Mutations in an antibody Fv against a Cytophagales thiamine-binding protein domain

The starting design was an antibody Fv that sat across a helical face of a thiamine-binding protein domain-containing protein from Cytophagales. All structures and outcomes here are computed predictions, plausible but untested by experiment.

Target: MTDHLITLGIQIVPKSTSHDTYALIDHAIDIIQQSGVKYQITPFETVMEGRYEDLMMISEIAQKAVLEAGADECLVYYRIHYRKNQNVTFEEKKLNL

Starting design: VH: QVQLQESGPGLVKPSETLSLTCTVSGFSLTDYNLHWVRQAPGKGLEWLGVIYQRGSTSYNTPFTSRLTISVDTSKNQFSLKLSSVTAADTAVYYCARYFSYDSDHWGQGTLVTVSS VL: EIVLTQSPDFQSVTPKEKVTITCRASQSVFFFLHWYQQKPDQSPKLLIKHISELESGIPSRFSGSGSGTDFTLTINSLEAEDAATYYCQQRQSLPITFGQGTKLEIK

This is the structural model for those sequences.
Amino acid sequence: MTDHLITLGIQIVPKSTSHDTYALIDHAIDIIQQSGVKYQITPFETVMEGRYEDLMMISEIAQKAVLEAGADECLVYYRIHYRKNQNVTFEEKKLNL
Amino acid sequence: QVQLQESGPGLVKPSETLSLTCTVSGFSLTDYNLHWVRQAPGKGLEWLGVIYQRGSTSYNTPFTSRLTISVDTSKNQFSLKLSSVTAADTAVYYCARYFSYDSDHWGQGTLVTVSS
Amino acid sequence: EIVLTQSPDFQSVTPKEKVTITCRASQSVFFFLHWYQQKPDQSPKLLIKHISELESGIPSRFSGSGSGTDFTLTINSLEAEDAATYYCQQRQSLPITFGQGTKLEIK
């Protein structure tokens, strides 16, 4: 069941011998931004608020975009806060921006 | 409110560098990815490249050796330079901020003609 | 590079009729498929984002549908002001690409 909001943080750590790491991460951030989900970029991860299936699909596309941009490999870390029948929101976590 | 406006010379000689500036207002340049798109007369839209929030760039393949996109935050401007131009580079050039959370925003476009 | 192929290239249509424009992607673009309207001497105007989401201020006679590689823009009851060129655009993969355009004229 997928009708309520979750909070998801994704951290993508690319490895490349030929490309700047921050430039590679910009491709993932662009995917998240263009998806239209509510998000916030932090020093360690990008956090998103949305439906579980949407956020997982956006995250998959974002990490693949980093490989397509030239990364040789990625370490990807997910943090998910999700409840059985209730929303998890930026507001309750005091991310009011 | 969000505005983007292209400016620069309307005529450029072959082999020279086409240089355009997009002046923005209503938002911070460093909060958005910024794009250049062009349209040859009577033709379709062609994406040229993007400058990301942190200053890295990606360019469409035919332009990687000739195109530079840069930003000047102190002037609220980002720029396009296209070197070694030919008649094939004659087009209307648009700067754009594509949507993410909110709306899509484009400049009005500026025609650049490459002619001797 | 993802190629977007629109059909038809050109269509002359009577007001109040339904218009269908198709866009086929050379590979999946998920939901990163958008539609633009461009009138002569104007910049492109976003109509529909993410396949089917109408942009604010766009009349409800416009709709989008499709998935994966096959997408459709529909104008349910054409108005004279809808004479324009229409482009699909994908943003899933760089380079960002547009369809070749569909020019729509009113009879």

Binder residues carry H: for the heavy chain or L: for the light, and target residues have no prefix. Numbering runs sequentially along each chain.

The heavy chain made mostly polar contacts. In CDR-H2, H:Arg54 formed a salt bridge with Asp26, H:Ser56 hydrogen-bonded to the same aspartate, and H:Tyr52 lay against Asp26 and His27. H:Asn33 hydrogen-bonded to Asp30 and, along with H:Gln53, to Gln33. On the light chain, L:Phe30, L:Phe31 and L:Phe32 of CDR-L1 covered a greasier patch around Ile31, Met57 and Ile61, while L:His50 and L:Arg91 met Gln34.

The first candidate changed H:tyrosine 52 to valine and H:serine 100 to leucine. The tyrosine had covered Asp26 and His27, and the serine had touched Gln33. Predicted binding was far weaker than for the starting design, which remained the baseline. The complex could not be placed reliably, so lost ring contact and crowding near Gln33 were only possible explanations.

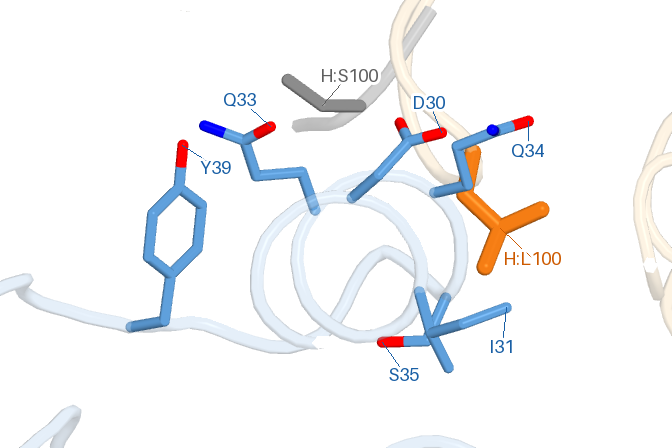
H:serine 100 to leucine is overlaid on the baseline pose near Gln33 and Gln34, with the old side chain gray, the new one orange and target residues blue. In every panel, a dashed line is a polar contact in that particular model; the text goes by what most predictions agree on, which may be fewer bonds.

Next came H:aspartate 31 to leucine, at a CDR-H1 position with no persistent target contact. This candidate was predicted to bind far more weakly. It had no dependable pose, and the contacts did not explain the loss.

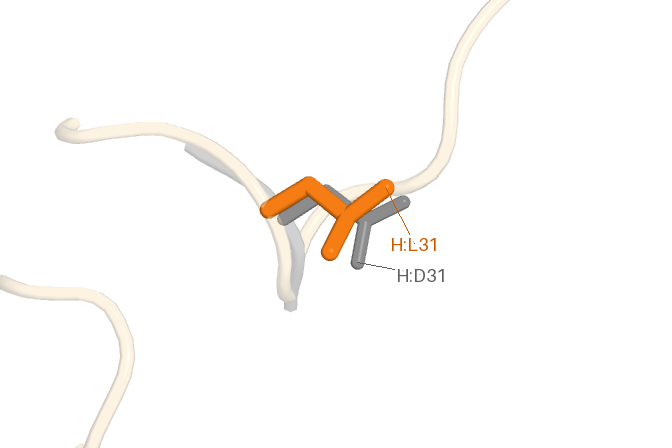
H:aspartate 31 to leucine is overlaid on the baseline pose, with no target residue near enough to draw.

In CDR-H3, H:phenylalanine 99 to aspartate replaced a ring that only grazed Gln34. Predicted binding was about the same, and the baseline stood. The aspartate found no lasting partner, while H:Ser100 shifted from Gln33 to Gln34, hydrogen-bonding to its backbone. The ring probably contributed little to the interface.

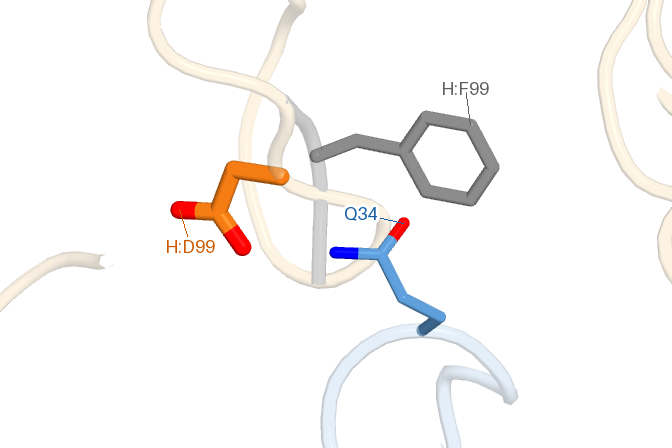
H:phenylalanine 99 to aspartate is shown beside Gln34.

Another candidate paired H:serine 56 to lysine with H:serine 100 to histidine. The former serine had touched Ala23 and bonded to Asp26, and the latter had rested on Gln33. The pair was predicted to bind much more weakly, with no reliable pose. Either site may have lacked room for a larger residue.

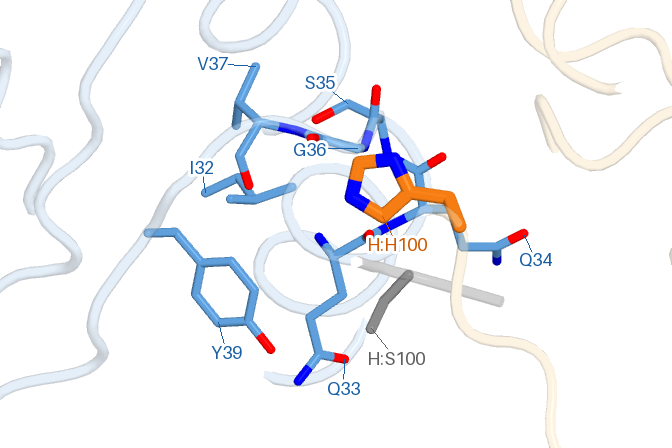
H:serine 100 to histidine is overlaid on the baseline pose near Gln33, Gln34 and Gly36.

On the light chain, L:phenylalanine 30 to tryptophan and L:arginine 91 to leucine altered residues lying against Ile61 and Gln34, respectively. Modelled binding fell steeply and the pose became uncertain. The bulkier ring, the loss of a polar side chain beside Gln34, or both could have been responsible.

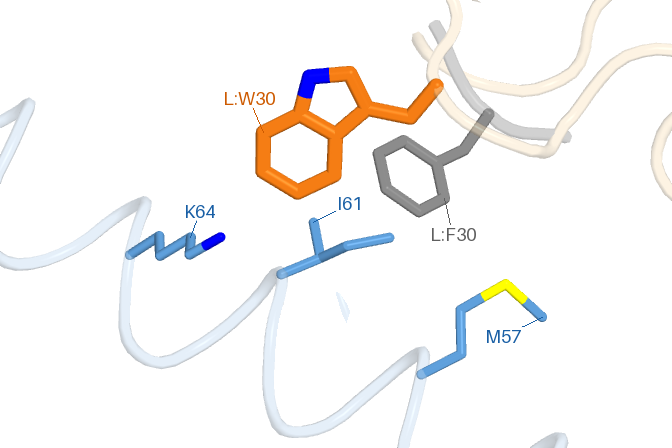
L:phenylalanine 30 to tryptophan is shown with Met57, Ile61 and Lys64.

H:aspartate 31 to threonine was combined with L:phenylalanine 31 to tyrosine. Only the phenylalanine had held steady contacts, with Ser35 and Met57. The candidate was predicted to bind far more weakly. The threonine brushed Gln33 and the tyrosine kept Met57 but lost Ser35, while H:Gln53 gained a hydrogen bond to Tyr39 and H:Tyr101 met Gly36. The added ring hydroxyl may have fitted poorly, but both replacements of H:Asp31 had now accompanied large losses.

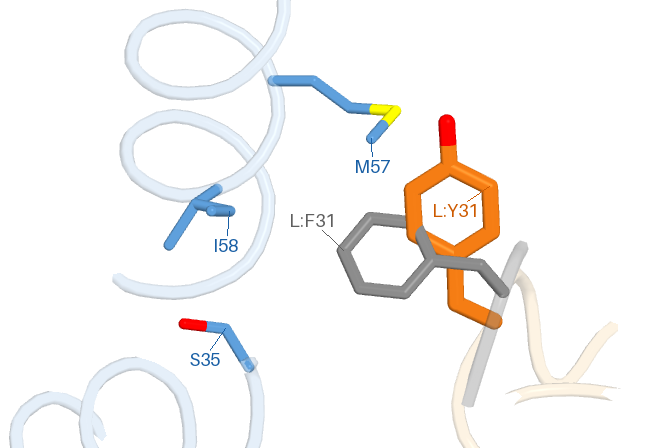
L:phenylalanine 31 to tyrosine is shown with Ser35, Met57 and Ile58.

H:arginine 54 to isoleucine and H:serine 100 to tyrosine then changed the salt-bridge partner of Asp26 and the small residue against Gln33. Much weaker binding was predicted, and no trustworthy pose emerged. Isoleucine cannot pair with a carboxylate, and tyrosine may have crowded the helix end, but the effects could not be separated.

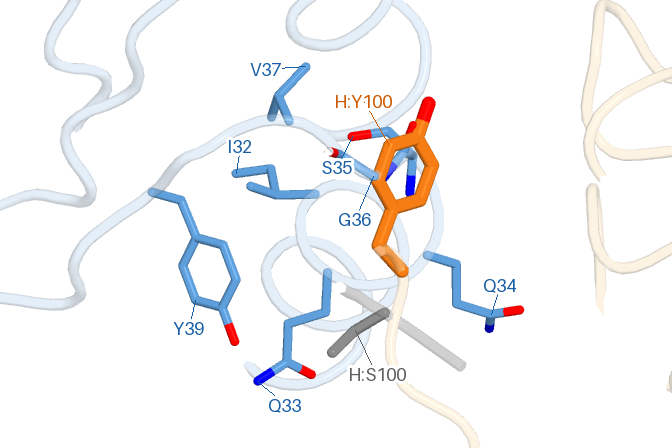
H:serine 100 to tyrosine is overlaid on the baseline pose near Gln33, Gly36 and Tyr39.

The next candidate carried L:phenylalanine 32 to histidine and L:arginine 91 to aspartate. The ring had contacted Ile31, Gln34 and Ile61, and the arginine had leaned on Gln34. It was predicted to bind far more weakly, and its placement was unresolved. A polar ring between two isoleucines was one plausible cost, and the charge reversal another.

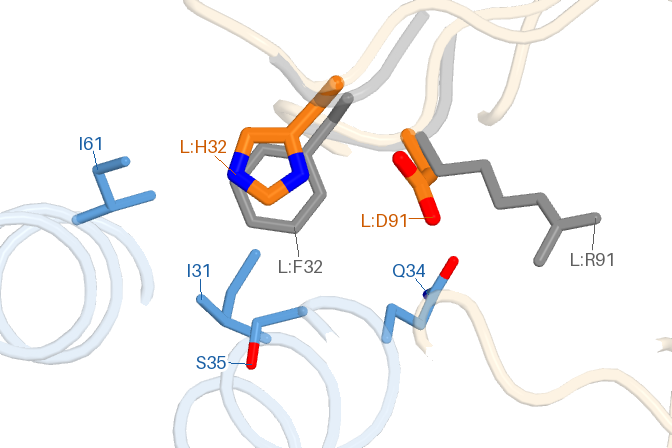
L:phenylalanine 32 to histidine and L:arginine 91 to aspartate are overlaid on the baseline pose near Ile31, Gln34, Ser35 and Ile61.

H:arginine 54 to asparagine came with L:phenylalanine 30 to tyrosine, changing residues that had met Asp26 and Ile61, respectively. Predicted binding dropped sharply. The Fv took a different pose, in which the asparagine only skimmed Gln33 while the tyrosine lay on Ile61 and hydrogen-bonded to Glu68. Losing the salt bridge may have let it move, though this pair alone could not establish that.

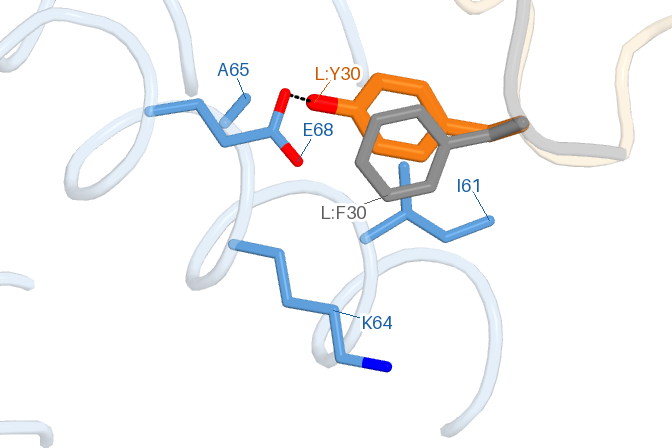
L:phenylalanine 30 to tyrosine is shown near Ile61, Lys64 and Glu68, with the old binder overlaid on the new pose.

H:asparagine 33 to glutamine lengthened the hydrogen-bond partner of Asp30 and Gln33, while L:phenylalanine 30 to methionine replaced the ring on Ile61. Computed binding was much weaker, without a settled pose. An extra methylene could have misplaced the amide, or flexible methionine could have covered Ile61 less well.

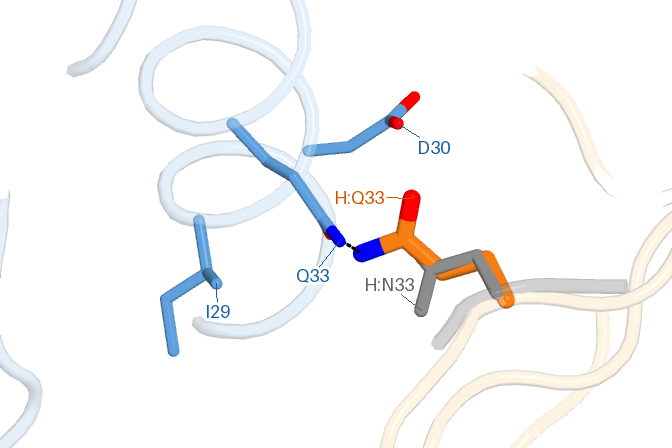
H:asparagine 33 to glutamine is shown with Ile29, Asp30 and Gln33.

Within CDR-H2, H:arginine 54 to methionine was joined by H:serine 58 to tyrosine. The arginine had paired with Asp26, whereas the serine had no regular partner. The candidate was predicted to bind far more weakly and could not be positioned with confidence. Methionine keeps much of arginine's length without its charge, making the missing salt bridge a likely contributor.

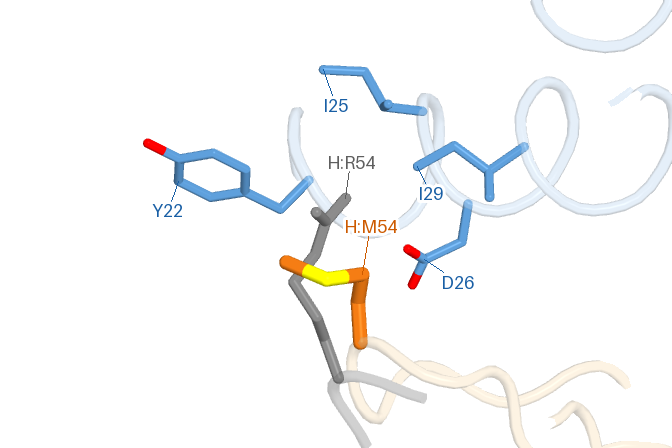
H:arginine 54 to methionine is overlaid on the baseline pose near Tyr22, Ile25, Asp26 and Ile29.

H:arginine 54 to alanine, on its own, removed the charged group facing Asp26. Far weaker binding was predicted. The alanine made no lasting contact and the pose changed. Together with the isoleucine, asparagine and methionine results, this suggested that the arginine's reach and charge anchored the heavy chain.

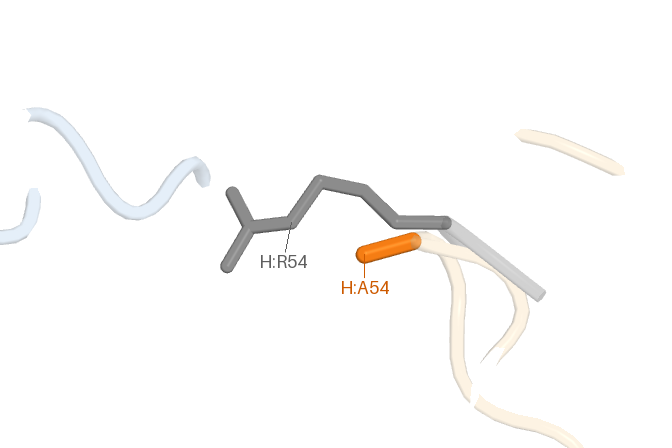
H:arginine 54 to alanine is shown with the old binder overlaid on the new pose and no target residue close enough to draw.

L:phenylalanine 30 to tyrosine was then tried alone, adding a hydroxyl to the ring on Ile61. This candidate was predicted to bind more tightly and became the baseline. The tyrosine covered both Met57 and Ile61, and L:Gln92 settled against Ile61, although H:Ser100 eased away from Gln33 and L:Arg91 from Gln34. Broader coverage of the hydrophobic patch probably explained the gain. The earlier loss with this tyrosine therefore pointed to the accompanying H:Asn54.

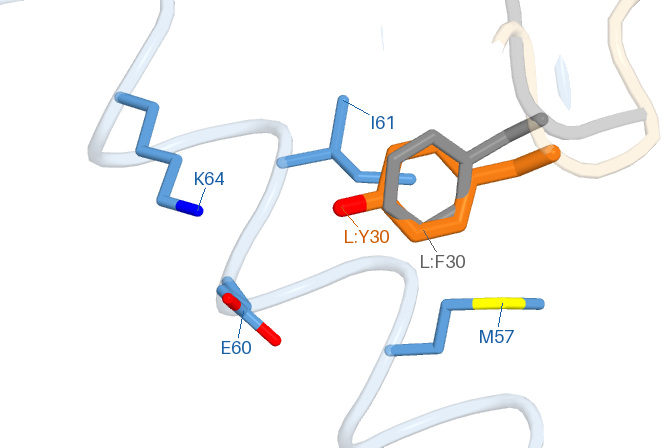
L:phenylalanine 30 to tyrosine is shown with Met57, Glu60, Ile61 and Lys64.

On that baseline, H:serine 100 to threonine added a methyl group to a residue now just brushing Gln33 and Gly36. Predicted binding was essentially unchanged, and the mutation was not kept. The threonine rested on Gln33, while H:Arg54 lost a hydrogen bond to the Tyr22 backbone. The two changes may have offset each other.

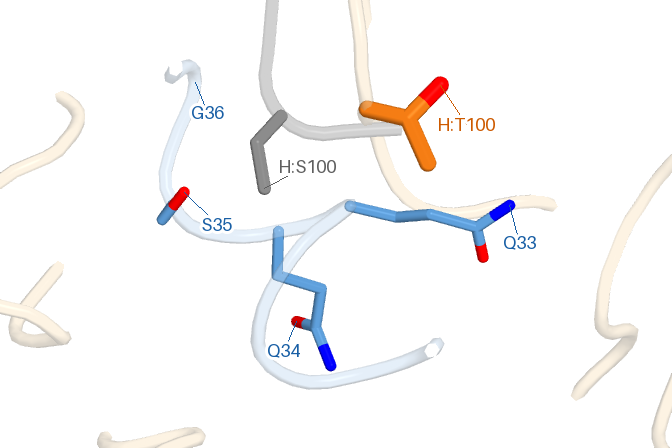
H:serine 100 to threonine is shown with Gln33, Gln34, Ser35 and Gly36.

H:serine 100 to threonine returned alongside L:glutamine 92 to valine. The serine had skimmed Gln33 and Gly36, and the glutamine, in CDR-L3, had lain against Ile61. Tighter binding was predicted, and both mutations entered the baseline. The threonine met Gln33 and the valine kept Ile61. L:Phe32 regained contact with Ile31 and L:Arg91 with Gln34, while H:Asn33 lost its bond to Gln33. Since threonine alone had been neutral, the valine likely made the difference, by itself or with the threonine's help. Its compact, nonpolar side chain should suit an isoleucine neighbor better than an amide.

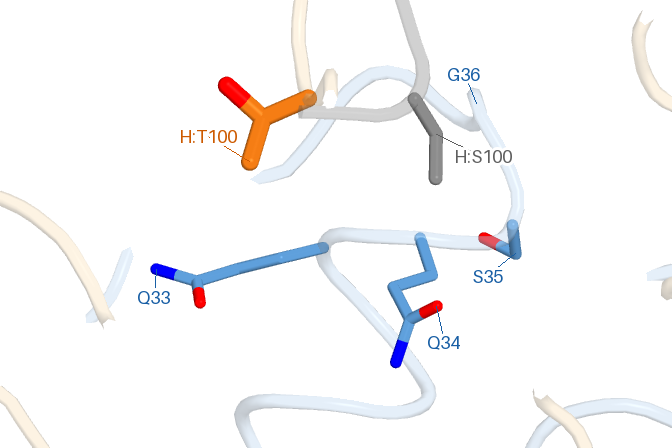
H:serine 100 to threonine is shown in the paired candidate with Gln33, Gln34, Ser35 and Gly36.

H:serine 58 to tyrosine was next combined with H:tyrosine 98 to leucine. The serine by now hydrogen-bonded to His27, while H:Tyr98 had no sustained target contact. This pair was predicted to bind more weakly. The new tyrosine leaned on His27 without the hydrogen bond, the leucine found no partner, and H:Thr100 lost Gln33. H:Tyr98 may have supported the shape of CDR-H3, though the pair left the cause open.

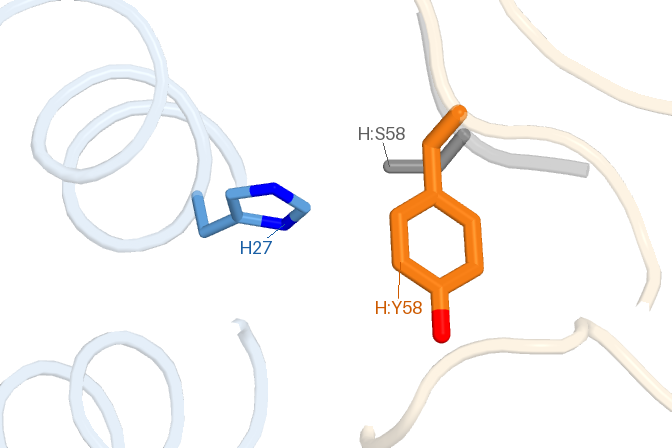
H:serine 58 to tyrosine is shown beside His27.

Another candidate put H:serine 58 to tyrosine with L:phenylalanine 31 to glutamine, replacing the partner of His27 and a ring spanning Ser35, Met57 and Ile58. Predicted binding stayed about level, and the baseline was retained. The glutamine only grazed Met57, Ile58 and Ile61, but the tyrosine reached His19 and Ala69, bonding to the latter's backbone. H:Ser56 met Tyr22, and L:Gln27 and L:Arg91 gained hydrogen bonds to Glu68 and Gln34, respectively. Meanwhile H:Tyr52 lost its His27 bond and Asp30 contact, and L:Tyr30 left Met57. Gains and losses apparently balanced.

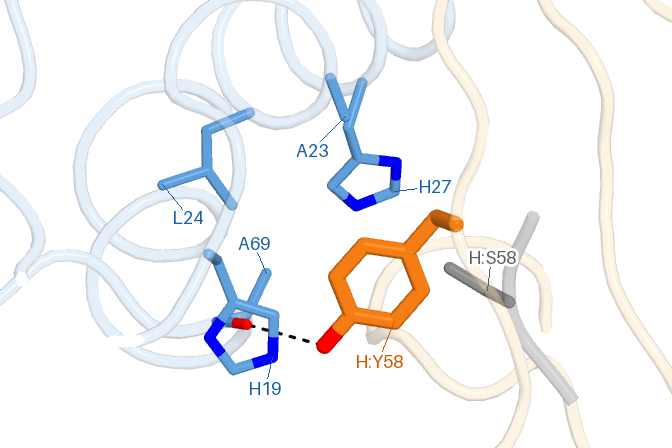
H:serine 58 to tyrosine is shown with His19, Ala23, Leu24, His27 and Ala69.

H:serine 58 to tyrosine was also tried alone, again replacing the serine bonded to His27. It was predicted to bind about as tightly as the baseline and was not adopted. The ring lay against His19 and Ala69, hydrogen-bonding to the histidine and the alanine's backbone. H:Tyr52 picked up Ala23, H:Ser56 met Tyr22 and L:Gln27 bonded to Glu68, but the same losses at H:Tyr52 and L:Tyr30 recurred. This looked like an even trade. It also suggested that L:Gln31 had cost little, and that H:Leu98 lay behind the earlier weakening.

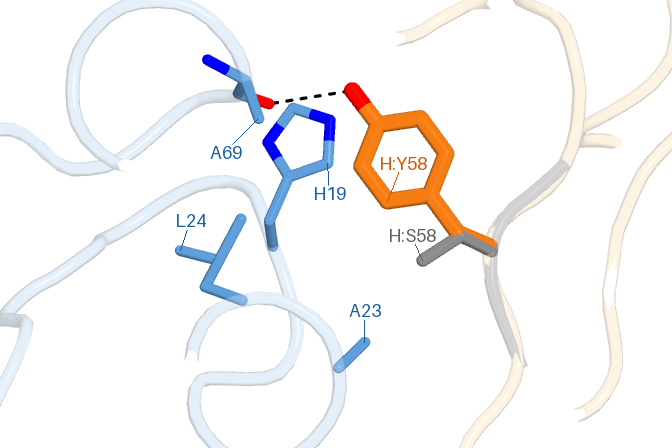
H:serine 58 to tyrosine is shown near His19, Ala23, Leu24 and Ala69, with the old binder overlaid on the new pose.

The best design overall carried L:phenylalanine 30 to tyrosine, L:glutamine 92 to valine and H:serine 100 to threonine. It was predicted to bind far more tightly than the start. Its interface was modelled with confidence and included hydrogen bonds from L:Tyr30 to Lys64 and from L:Ser93 to Glu68.

Final design: VH: QVQLQESGPGLVKPSETLSLTCTVSGFSLTDYNLHWVRQAPGKGLEWLGVIYQRGSTSYNTPFTSRLTISVDTSKNQFSLKLSSVTAADTAVYYCARYFTYDSDHWGQGTLVTVSS VL: EIVLTQSPDFQSVTPKEKVTITCRASQSVYFFLHWYQQKPDQSPKLLIKHISELESGIPSRFSGSGSGTDFTLTINSLEAEDAATYYCQQRVSLPITFGQGTKLEIK

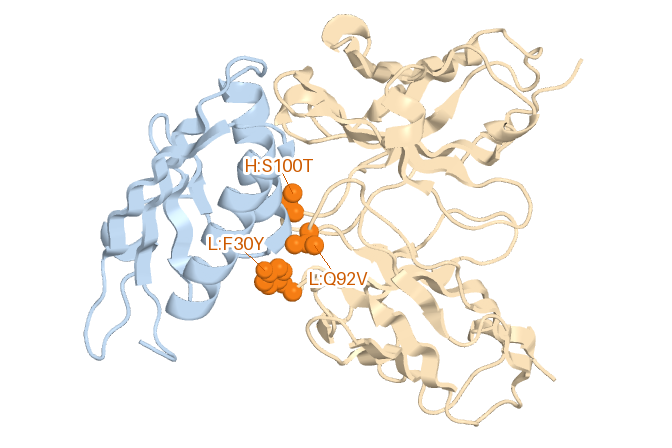
The whole final complex is shown with the target pale blue, the binder pale orange and the side chains that differ from the start as orange spheres.

On the heavy chain, the predictions favored polar partners for the acidic face of the helix, most clearly H:Arg54 opposite Asp26. H:Tyr52, H:Ser56 and H:Asn33 also appeared worth keeping, although they were changed only in pairs. Position H:100 suited a small serine or threonine beside Gln33, and every candidate with a bulkier residue there fared badly, always alongside another mutation. The models also argued against replacing H:Asp31, and probably H:Tyr98, despite their lack of steady contacts.

On the light chain, the predictions favored hydrophobic cover for Ile31, Met57 and Ile61, with tyrosine at L:30, phenylalanine at L:32 and a compact valine at L:92, while L:His50 and L:Arg91 held Gln34. On the less direct evidence of paired mutations, they disfavored tryptophan or methionine at L:30, tyrosine at L:31, histidine at L:32 and giving up the arginine at L:91.